Target, a TubC N-terminal docking domain-containing protein from Bacillaceae: MDLTRFLHQLDNHRIDIWVSGDDLLVGMEESIALPDSTRNYIHTNRQQIKRRLLNNTFAQERNWNVANFGEVYWYQYSSSGYVFIERNNDKTVDVYRCRFDKYQKATNIKGLHENIPFAKAYQKAKSFLKWFYSKNPHLKKGKY

Starting design, a 64-residue minibinder: EKEKKIKQKRKRPKSLSSSDQRELRELLRKVRKGKSEDAAAELLKLIKMAQKKGEVIELVAIKF

This is the structural model for those sequences.
């Protein structure tokens, strides 16, 4: 079972999973039992789960949005411009940018990198954002 | 066999529905290929919906 499907199944059963320090924590309402198959999956895939959750937290701390348990991340850098990080698998993502015009059509679609680790994709996105704001100093930038 | 269980309050983030999550990936693929005039508008709708706040709940947490 792939990790995104697993995280989705946890959410469907109202089971939360997160990292706190070095610990991997699983939380549920007191009436909910954690199945043995779920426990076994977590033990077997501990490192992959921690990596995904840490990447998702890393992105959220920098005002990136996270959807579908880390299948998609985005940052809106202008009224019309977005940088996307889209997951291929547990280990690799693609990073690209585009704009949406006044007719809500995607324009200026630009691939930055494909099949790279999340940390490298974020650095490529950050390099673009630094360049963009250096060319547009009048625009208000947030934390990224 | 007995696990330590700790009560915690946790803010549960709001997530997109299963169908909306699948649609998000399909729309992204269409937008990247430059196909479908309607895909970008629907994608914008979904990414804006994904930013809704969750609720605070009390949980029993297990350490792994």
């Amino acid at each position: 079972m792939d990790l995104t499907r697993f995280l989705h199944q946890l959410d469907n059963h109202r089971i939360d999973i997160w990292v706190s320090g070095d610990d991997l924590l699983v939380g549920m309402e007191e009436s909910i039992a954690l199945p043995d198959s779920t426990r076994n999956y977590i033990h077997t895939n501990r490192q992959q789960i921690k990596r995904r959750l840490l990447n998702n937290t890393f992105a959220q701390e920098r005002n990136w949005n996270v959807a579908n348990f880390g299948e998609v991340y985005w940052y809106q850098y202008s009224s019309s411009g977005y940088v996307f990080i889209e997951r291929n698998n547990d280990k690799t993502v693609d990073v690209y940018r585009c704009r949406f015009d006044k007719y809500q059509k995607a324009t200026n679609i630009k691939g930055l990198h494909e099949n790279i680790p999340f940390a490298k994709a974020y650095q490529k996105a950050k390099s673009f954002l630094k360049w963009f704001y250096s060319k547009n100093p009048h625009l208000k930038k947030g934390k990224y | 066999e007995k696990e330590k269980k700790i009560k915690q309050k946790r803010k549960r983030p709001k997530s997109l529905s299963s169908s909306d999550q699948r649609e998000l990936r399909e729309l992204l693929r269409k937008v990247r290929k430059g196909k479908s005039e309607d895909a970008a508008a629907e994608l914008l709708k979904l990414i804006k919906m994904a930013q809704k706040k969750g609720e605070v709940i009390e949980l029993v947490a297990i350490k792994f």

The binder's two strands lay near target Asp16 and Trp18, and the second paired with target Leu24 to Met28. Its two helices covered a hydrophobic face formed by target Val72, Trp74, Tyr82, Phe84 and Phe100, bordered by the acidic Glu71, Glu86, Asp94 and Glu114.

Nothing was measured in the lab: all structures and outcomes were computed. Each trial mutated the template, the best design up to that point, and was compared with it.

## Trial 1: R10H/K52Q

R10H/K52Q was predicted to be helpful and became the template. On the binder's first strand, His10 packed against target Asp16 and Trp18 as arginine had, but gave up the salt bridge to Asp16, which binder Arg12 now also packed against. Loop position 52 had no lasting target contact either way. The bridge from position 10 seemed dispensable, though neither mutation could be credited alone.

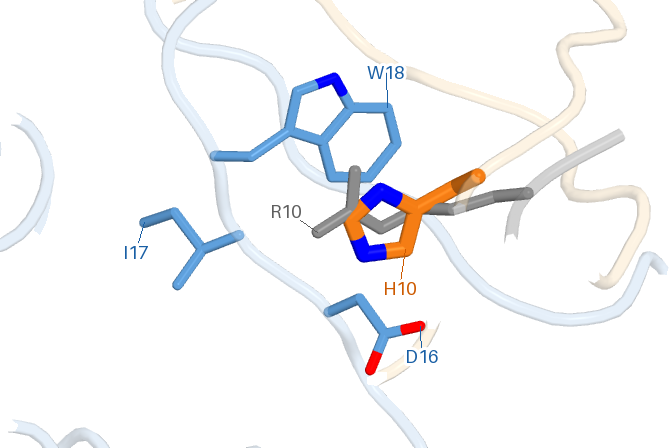
R10H near target Asp16, Ile17 and Trp18, with the old side chain in gray, the new one in orange and target residues in blue. Each close-up shows one of several predicted models, with close polar atoms joined by dashes; the text counts only contacts that most of the models share.

## Trial 2: L44R/L59I

L44R/L59I was predicted to be harmless but no improvement, so the template stayed. In the second helix, Arg44 traded leucine's packing on target Tyr82, Phe100 and Gln104 for a hydrogen bond to Gln104. In the second strand, Ile59 kept target Trp18, Gly27 and Met28 but left Asp16. New polar contacts, including a salt bridge from binder Lys7 to target Glu30, may have offset the lost packing.

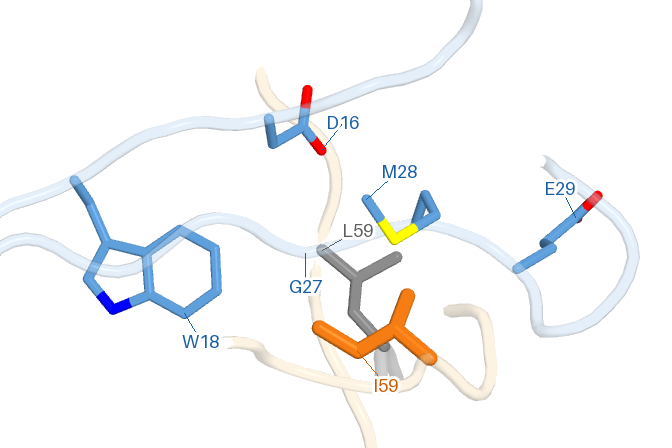
L59I with target Asp16, Trp18, Gly27, Met28 and Glu29.

## Trial 3: L59F/I62V

L59F/I62V gave a poorer predicted binder and was dropped. Phe59 reached target Glu29 but lost Trp18, which both leucine and isoleucine had touched. Farther along the strand, Val62 kept the backbone hydrogen bond to target Val26 but no longer packed on Met28. Either loss of hydrophobic contact could have been responsible.

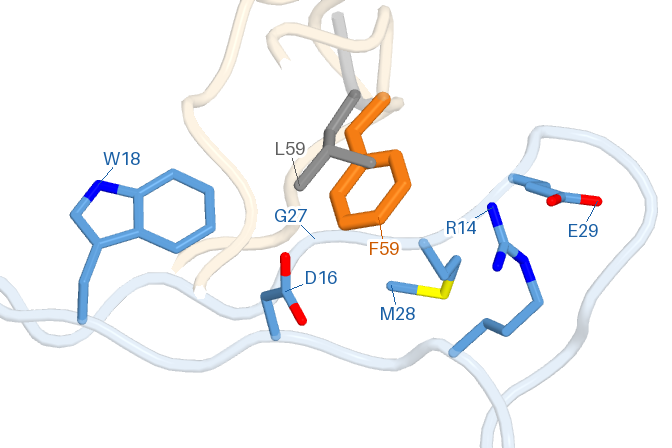
L59F with target Arg14, Asp16, Trp18, Gly27, Met28 and Glu29.

## Trial 4: L44A

L44A was computed to be unfavorable and was discarded. Alanine still touched target Phe100 but fell short of Tyr82 and Gln104, and binder Glu37 lost its salt bridge to target Lys105. Since arginine had been tolerated here alongside L59I, the position probably needed a side chain long enough to reach Gln104, hydrophobic or not.

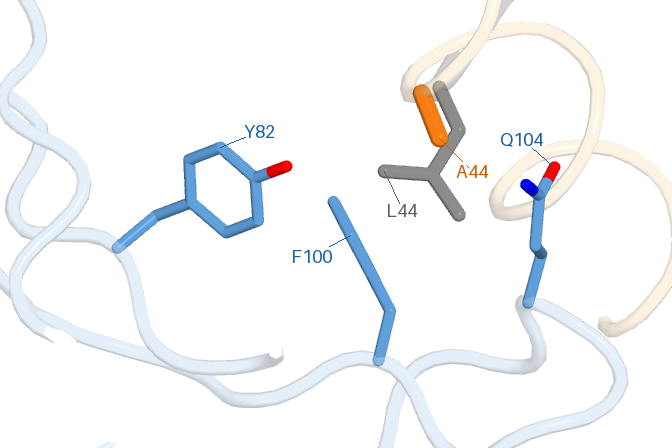
L44A with target Tyr82, Phe100 and Gln104.

## Trial 5: Q21N

With Q21N the design was more likely to bind, by the model, and it became the template. Asn21, in the first helix, packed on target Asn68 just as glutamine had. Binder Arg25 gained packing on target Val72, while binder Ala41 lost a backbone hydrogen bond to target Gln104. The shorter side chain may have let the helix settle better, but the contacts gave no clear explanation.

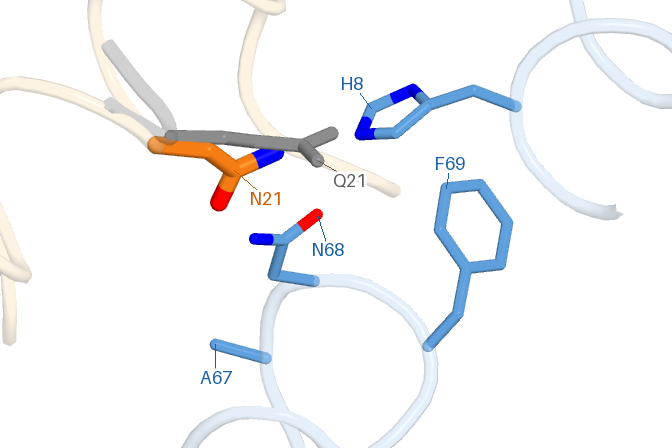
Q21N with target His8, Ala67, Asn68 and Phe69.

## Trial 6: S18N/A61L

S18N/A61L was predicted to be very harmful and was rejected. In the first helix, Asn18 hydrogen-bonded to target His8, which serine had only grazed. In the second strand, Leu61 packed on target Trp18 as alanine had. Binder Arg25 lost its packing on target Val72, but new polar contacts appeared elsewhere, leaving the size of the drop unexplained. Crowding of Trp18 by leucine was one possibility.

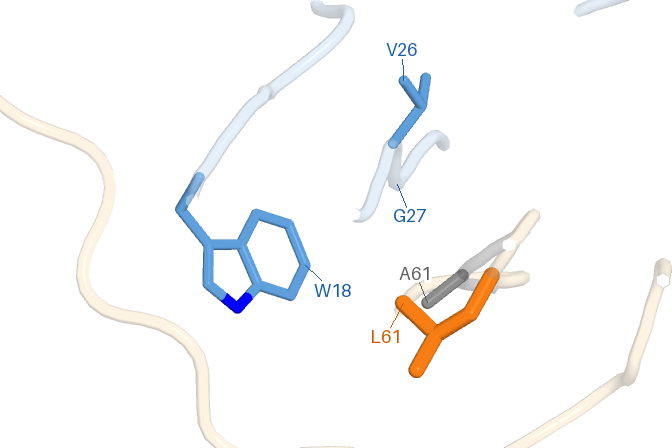
A61L with target Trp18, Val26 and Gly27.

## Trial 7: N21T/K63H

N21T/K63H was computed to be about neutral and was not kept. Thr21, another short polar residue, held on to target Asn68 and added Glu71. Near the end of the second strand, His63 still packed on target Leu25 and replaced lysine's salt bridge to Asp23 with a hydrogen bond. Each substitute preserved its main partners, which may explain the tolerance.

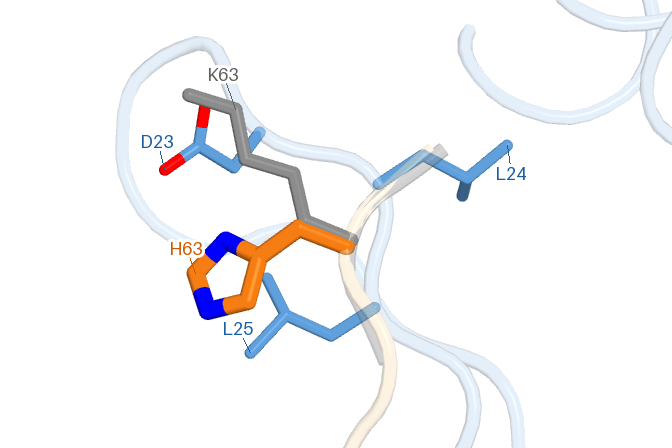
K63H with target Asp23, Leu24 and Leu25.

## Trial 8: P13V/F64L

P13V/F64L made a better predicted binder and was carried forward. Loop residue Val13 only brushed target Gln60, where proline had made no stable contact. At the C-terminus, Leu64 kept the backbone hydrogen bonds to target Leu24 and Arg46 and the packing on Val26 and Ile42, but gave up phenylalanine's contacts with Leu34, Arg39 and His43. Lost packing did not explain a gain. Leucine may have fitted more easily, or removing proline may have relaxed the loop.

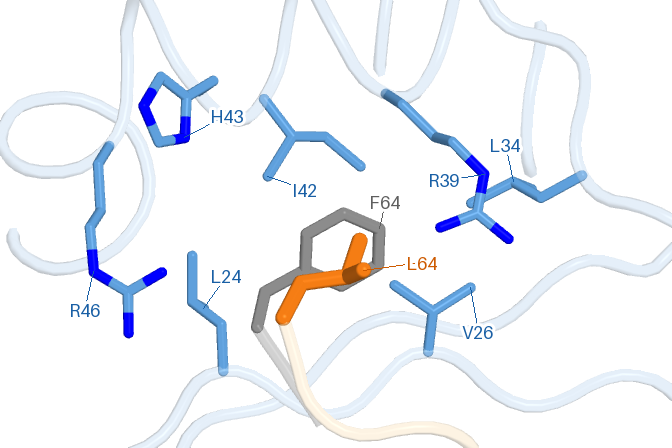
F64L with target Leu24, Val26, Leu34, Arg39, Ile42, His43 and Arg46.

## Trial 9: K5R/A50G

K5R/A50G was less likely to bind, by the model, and was set aside. In the N-terminal loop, Arg5 hydrogen-bonded to the backbone of target Glu30 in place of lysine's bond to Ser31. In the second helix, Gly50 lost alanine's packing on target Trp74. Glycine also tends to destabilize helices, making A50G the likelier cause, though it was not tested alone.

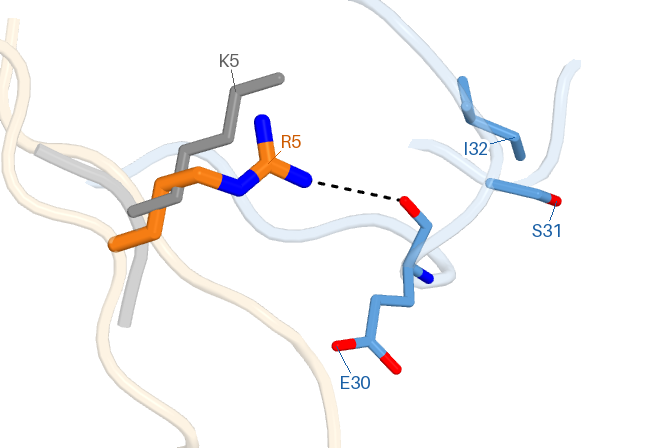
K5R with target Glu30, Ser31 and Ile32.

## Trial 10: D38E/A41K

For D38E/A41K the predicted effect was negligible, and the template was unchanged. Loop position 38 had no persistent target contact with either acid. In the second helix, Lys41 packed on target Gln104 as alanine had, suggesting an edge position with room for a long, charged side chain.

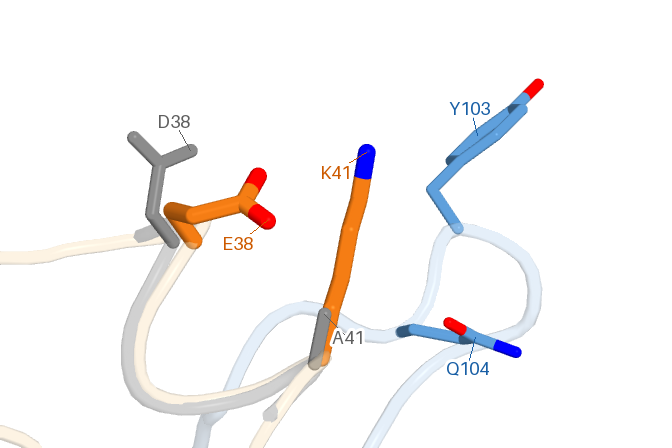
A41K and D38E with target Tyr103 and Gln104.

## Trial 11: L24N/L28F

L24N/L28F gave a far poorer predicted binder and was abandoned. In the template's first helix, Leu24 had packed on target Val72, and Leu28 on target Val72, Phe84 and Glu86. The model could not place the mutant reliably, so no new contacts could be read. A polar amide and a bulky ring might each have disturbed this hydrophobic patch.

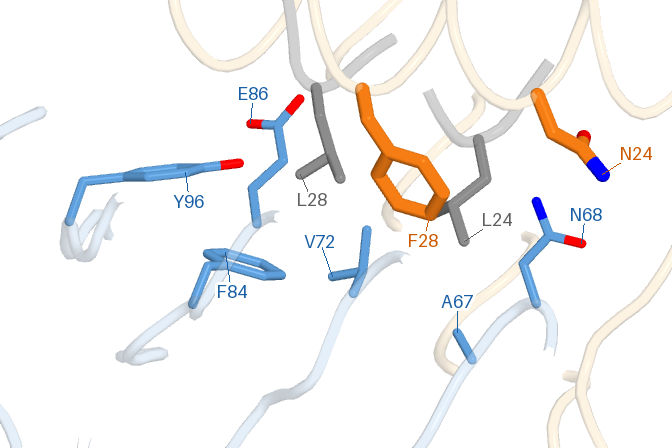
L28F and L24N with target Ala67, Asn68, Val72, Phe84, Glu86 and Tyr96.

## Trial 12: S15P/I47L

S15P/I47L was computed to be favorable and became the template. In the loop before the first helix, Pro15 exchanged serine's hydrogen bond to target Asp11 for packing on Asp11 and Phe69. In the second helix, Leu47 kept target Trp74 and Phe84 and added Tyr82. Binder Gln51 also gained a hydrogen bond to target Asn65. Both mutations extended aromatic packing, a plausible source of the gain, though their shares were unknown.

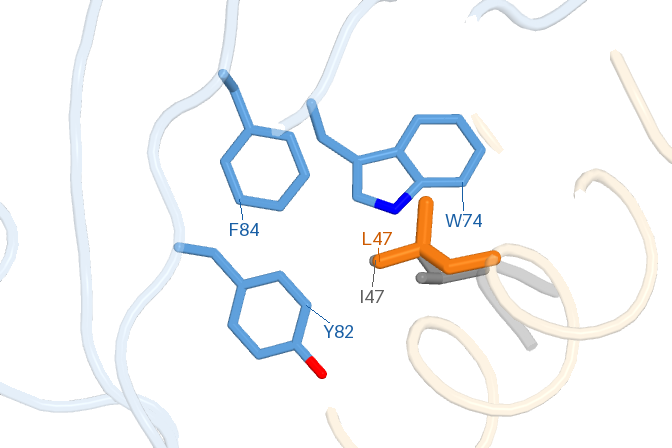
I47L with target Trp74, Tyr82 and Phe84.

## Trial 13: D38E/Q51K

D38E/Q51K was predicted to be harmful and was not adopted. Glu38 again had no lasting target contact. In the second helix, Gln51 had hydrogen-bonded to target Asn65 and packed on Asn65 and Trp74, whereas lysine only skimmed these and Gln76. D38E had been tolerated in trial 10, so losing the glutamine was the more probable cause.

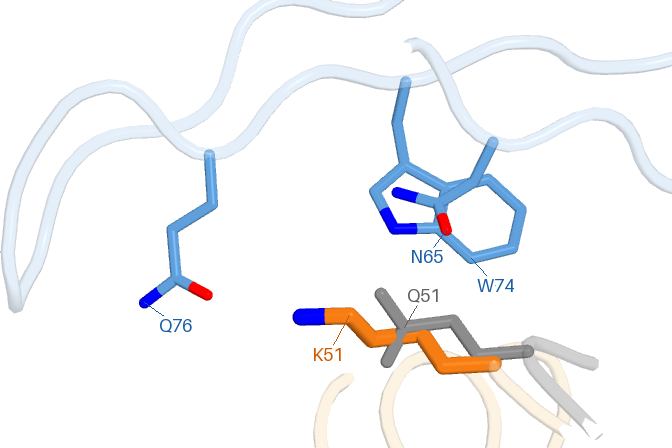
Q51K with target Asn65, Trp74 and Gln76.

## Trial 14: L28F

L28F alone was much less likely to bind, by the model, and was rejected. The ring kept leucine's contacts with target Val72, Phe84 and Glu86 and added Tyr96. However, binder Arg25 stopped packing on target Glu86, and binder Val31 on target Ala106, suggesting that the extra bulk displaced the first helix. This mutation could have been enough to account for trial 11.

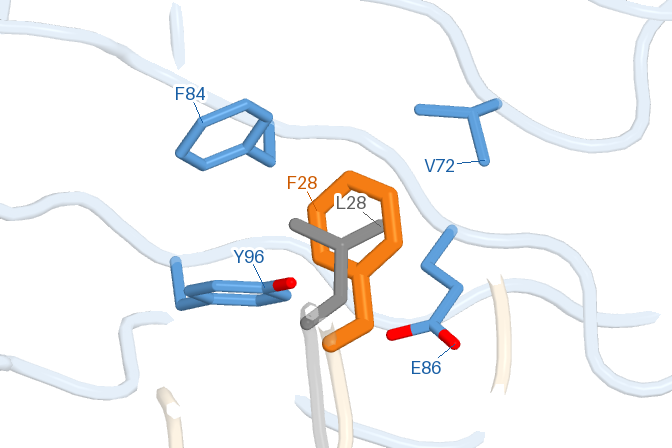
L28F with target Val72, Phe84, Glu86 and Tyr96.

## Trial 15: Q8V/I57L

Q8V/I57L left predicted binding essentially unchanged, and the template stood. In the first strand, Val8 packed on target Trp18 as glutamine had, so the amide seemed unnecessary. In the second, Leu57 grazed target Glu29, much as isoleucine had grazed Asp16 and Glu29.

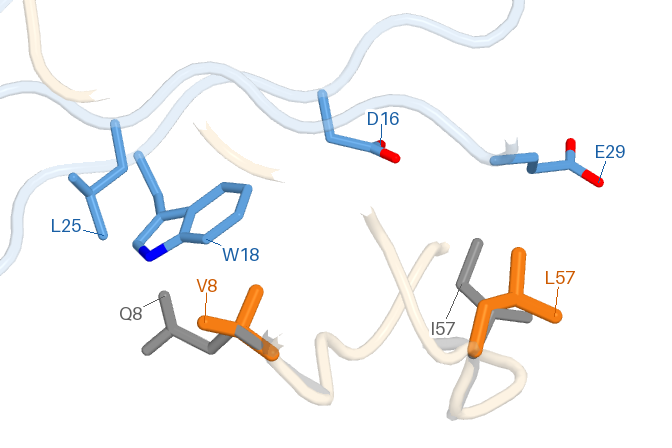
Q8V and I57L with target Asp16, Trp18, Leu25 and Glu29.

## Trial 16: L24F

L24F was computed to be strongly unfavorable and was discarded. Binder Phe24 kept leucine's contact with target Val72 and added Ala67 and Trp74. Elsewhere, binder Arg12 lost its hold on target Arg14, and binder Val31 left target Ala106. As at position 28, the larger ring touched more of the target but may have shifted the binder out of place.

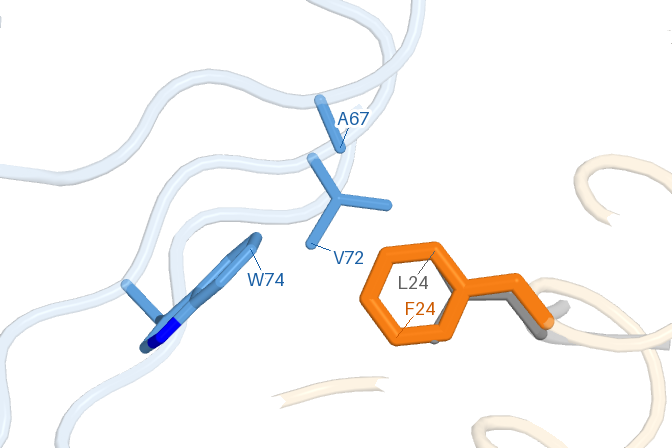
L24F with target Ala67, Val72 and Trp74.

## What the predictions favor

The best design came from trial 12 and carried R10H/P13V/S15P/Q21N/I47L/K52Q/F64L. It was a far better predicted binder than the start, with a confidently modelled interface.

Final design: EKEKKIKQKHKRVKPLSSSDNRELRELLRKVRKGKSEDAAAELLKLLKMAQQKGEVIELVAIKL

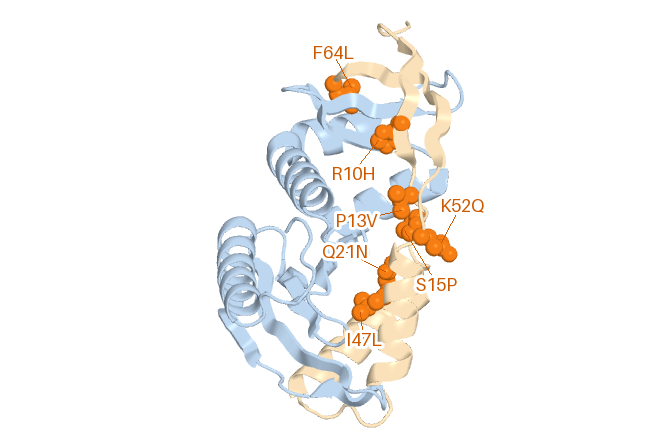
The whole final complex, with the target in pale blue, the binder in pale orange and side chains that differ from the start as orange spheres.

The predictions favored medium-sized aliphatic side chains on the target's hydrophobic face: binder Leu24 and Leu28 over target Val72 and Phe84, Leu47 against target Trp74, Tyr82 and Phe84, and a long side chain such as Leu44 reaching target Gln104. Around these, they favored a short polar residue at binder position 21, Pro15 beside target Phe69, and Ala50 and Gln51 by target Trp74 and Asn65. Binder Arg25 and Arg32 bridged the target's acidic border, though neither was mutated.

The binder's second strand paired with the target through the backbones of Val60, Ile62 and Leu64, while an aliphatic residue at 59 and the small Ala61 met target Trp18. Binder positions 8, 38, 41, 57 and 63 appeared tolerant.

The clearest things to avoid were phenylalanine at binder position 24 or 28 and alanine at 44. L24N, L59F, A61L, I62V, A50G and Q51K were also suspect, though each was tried only in a pair. Against this target, the predictions favored close fit over added bulk.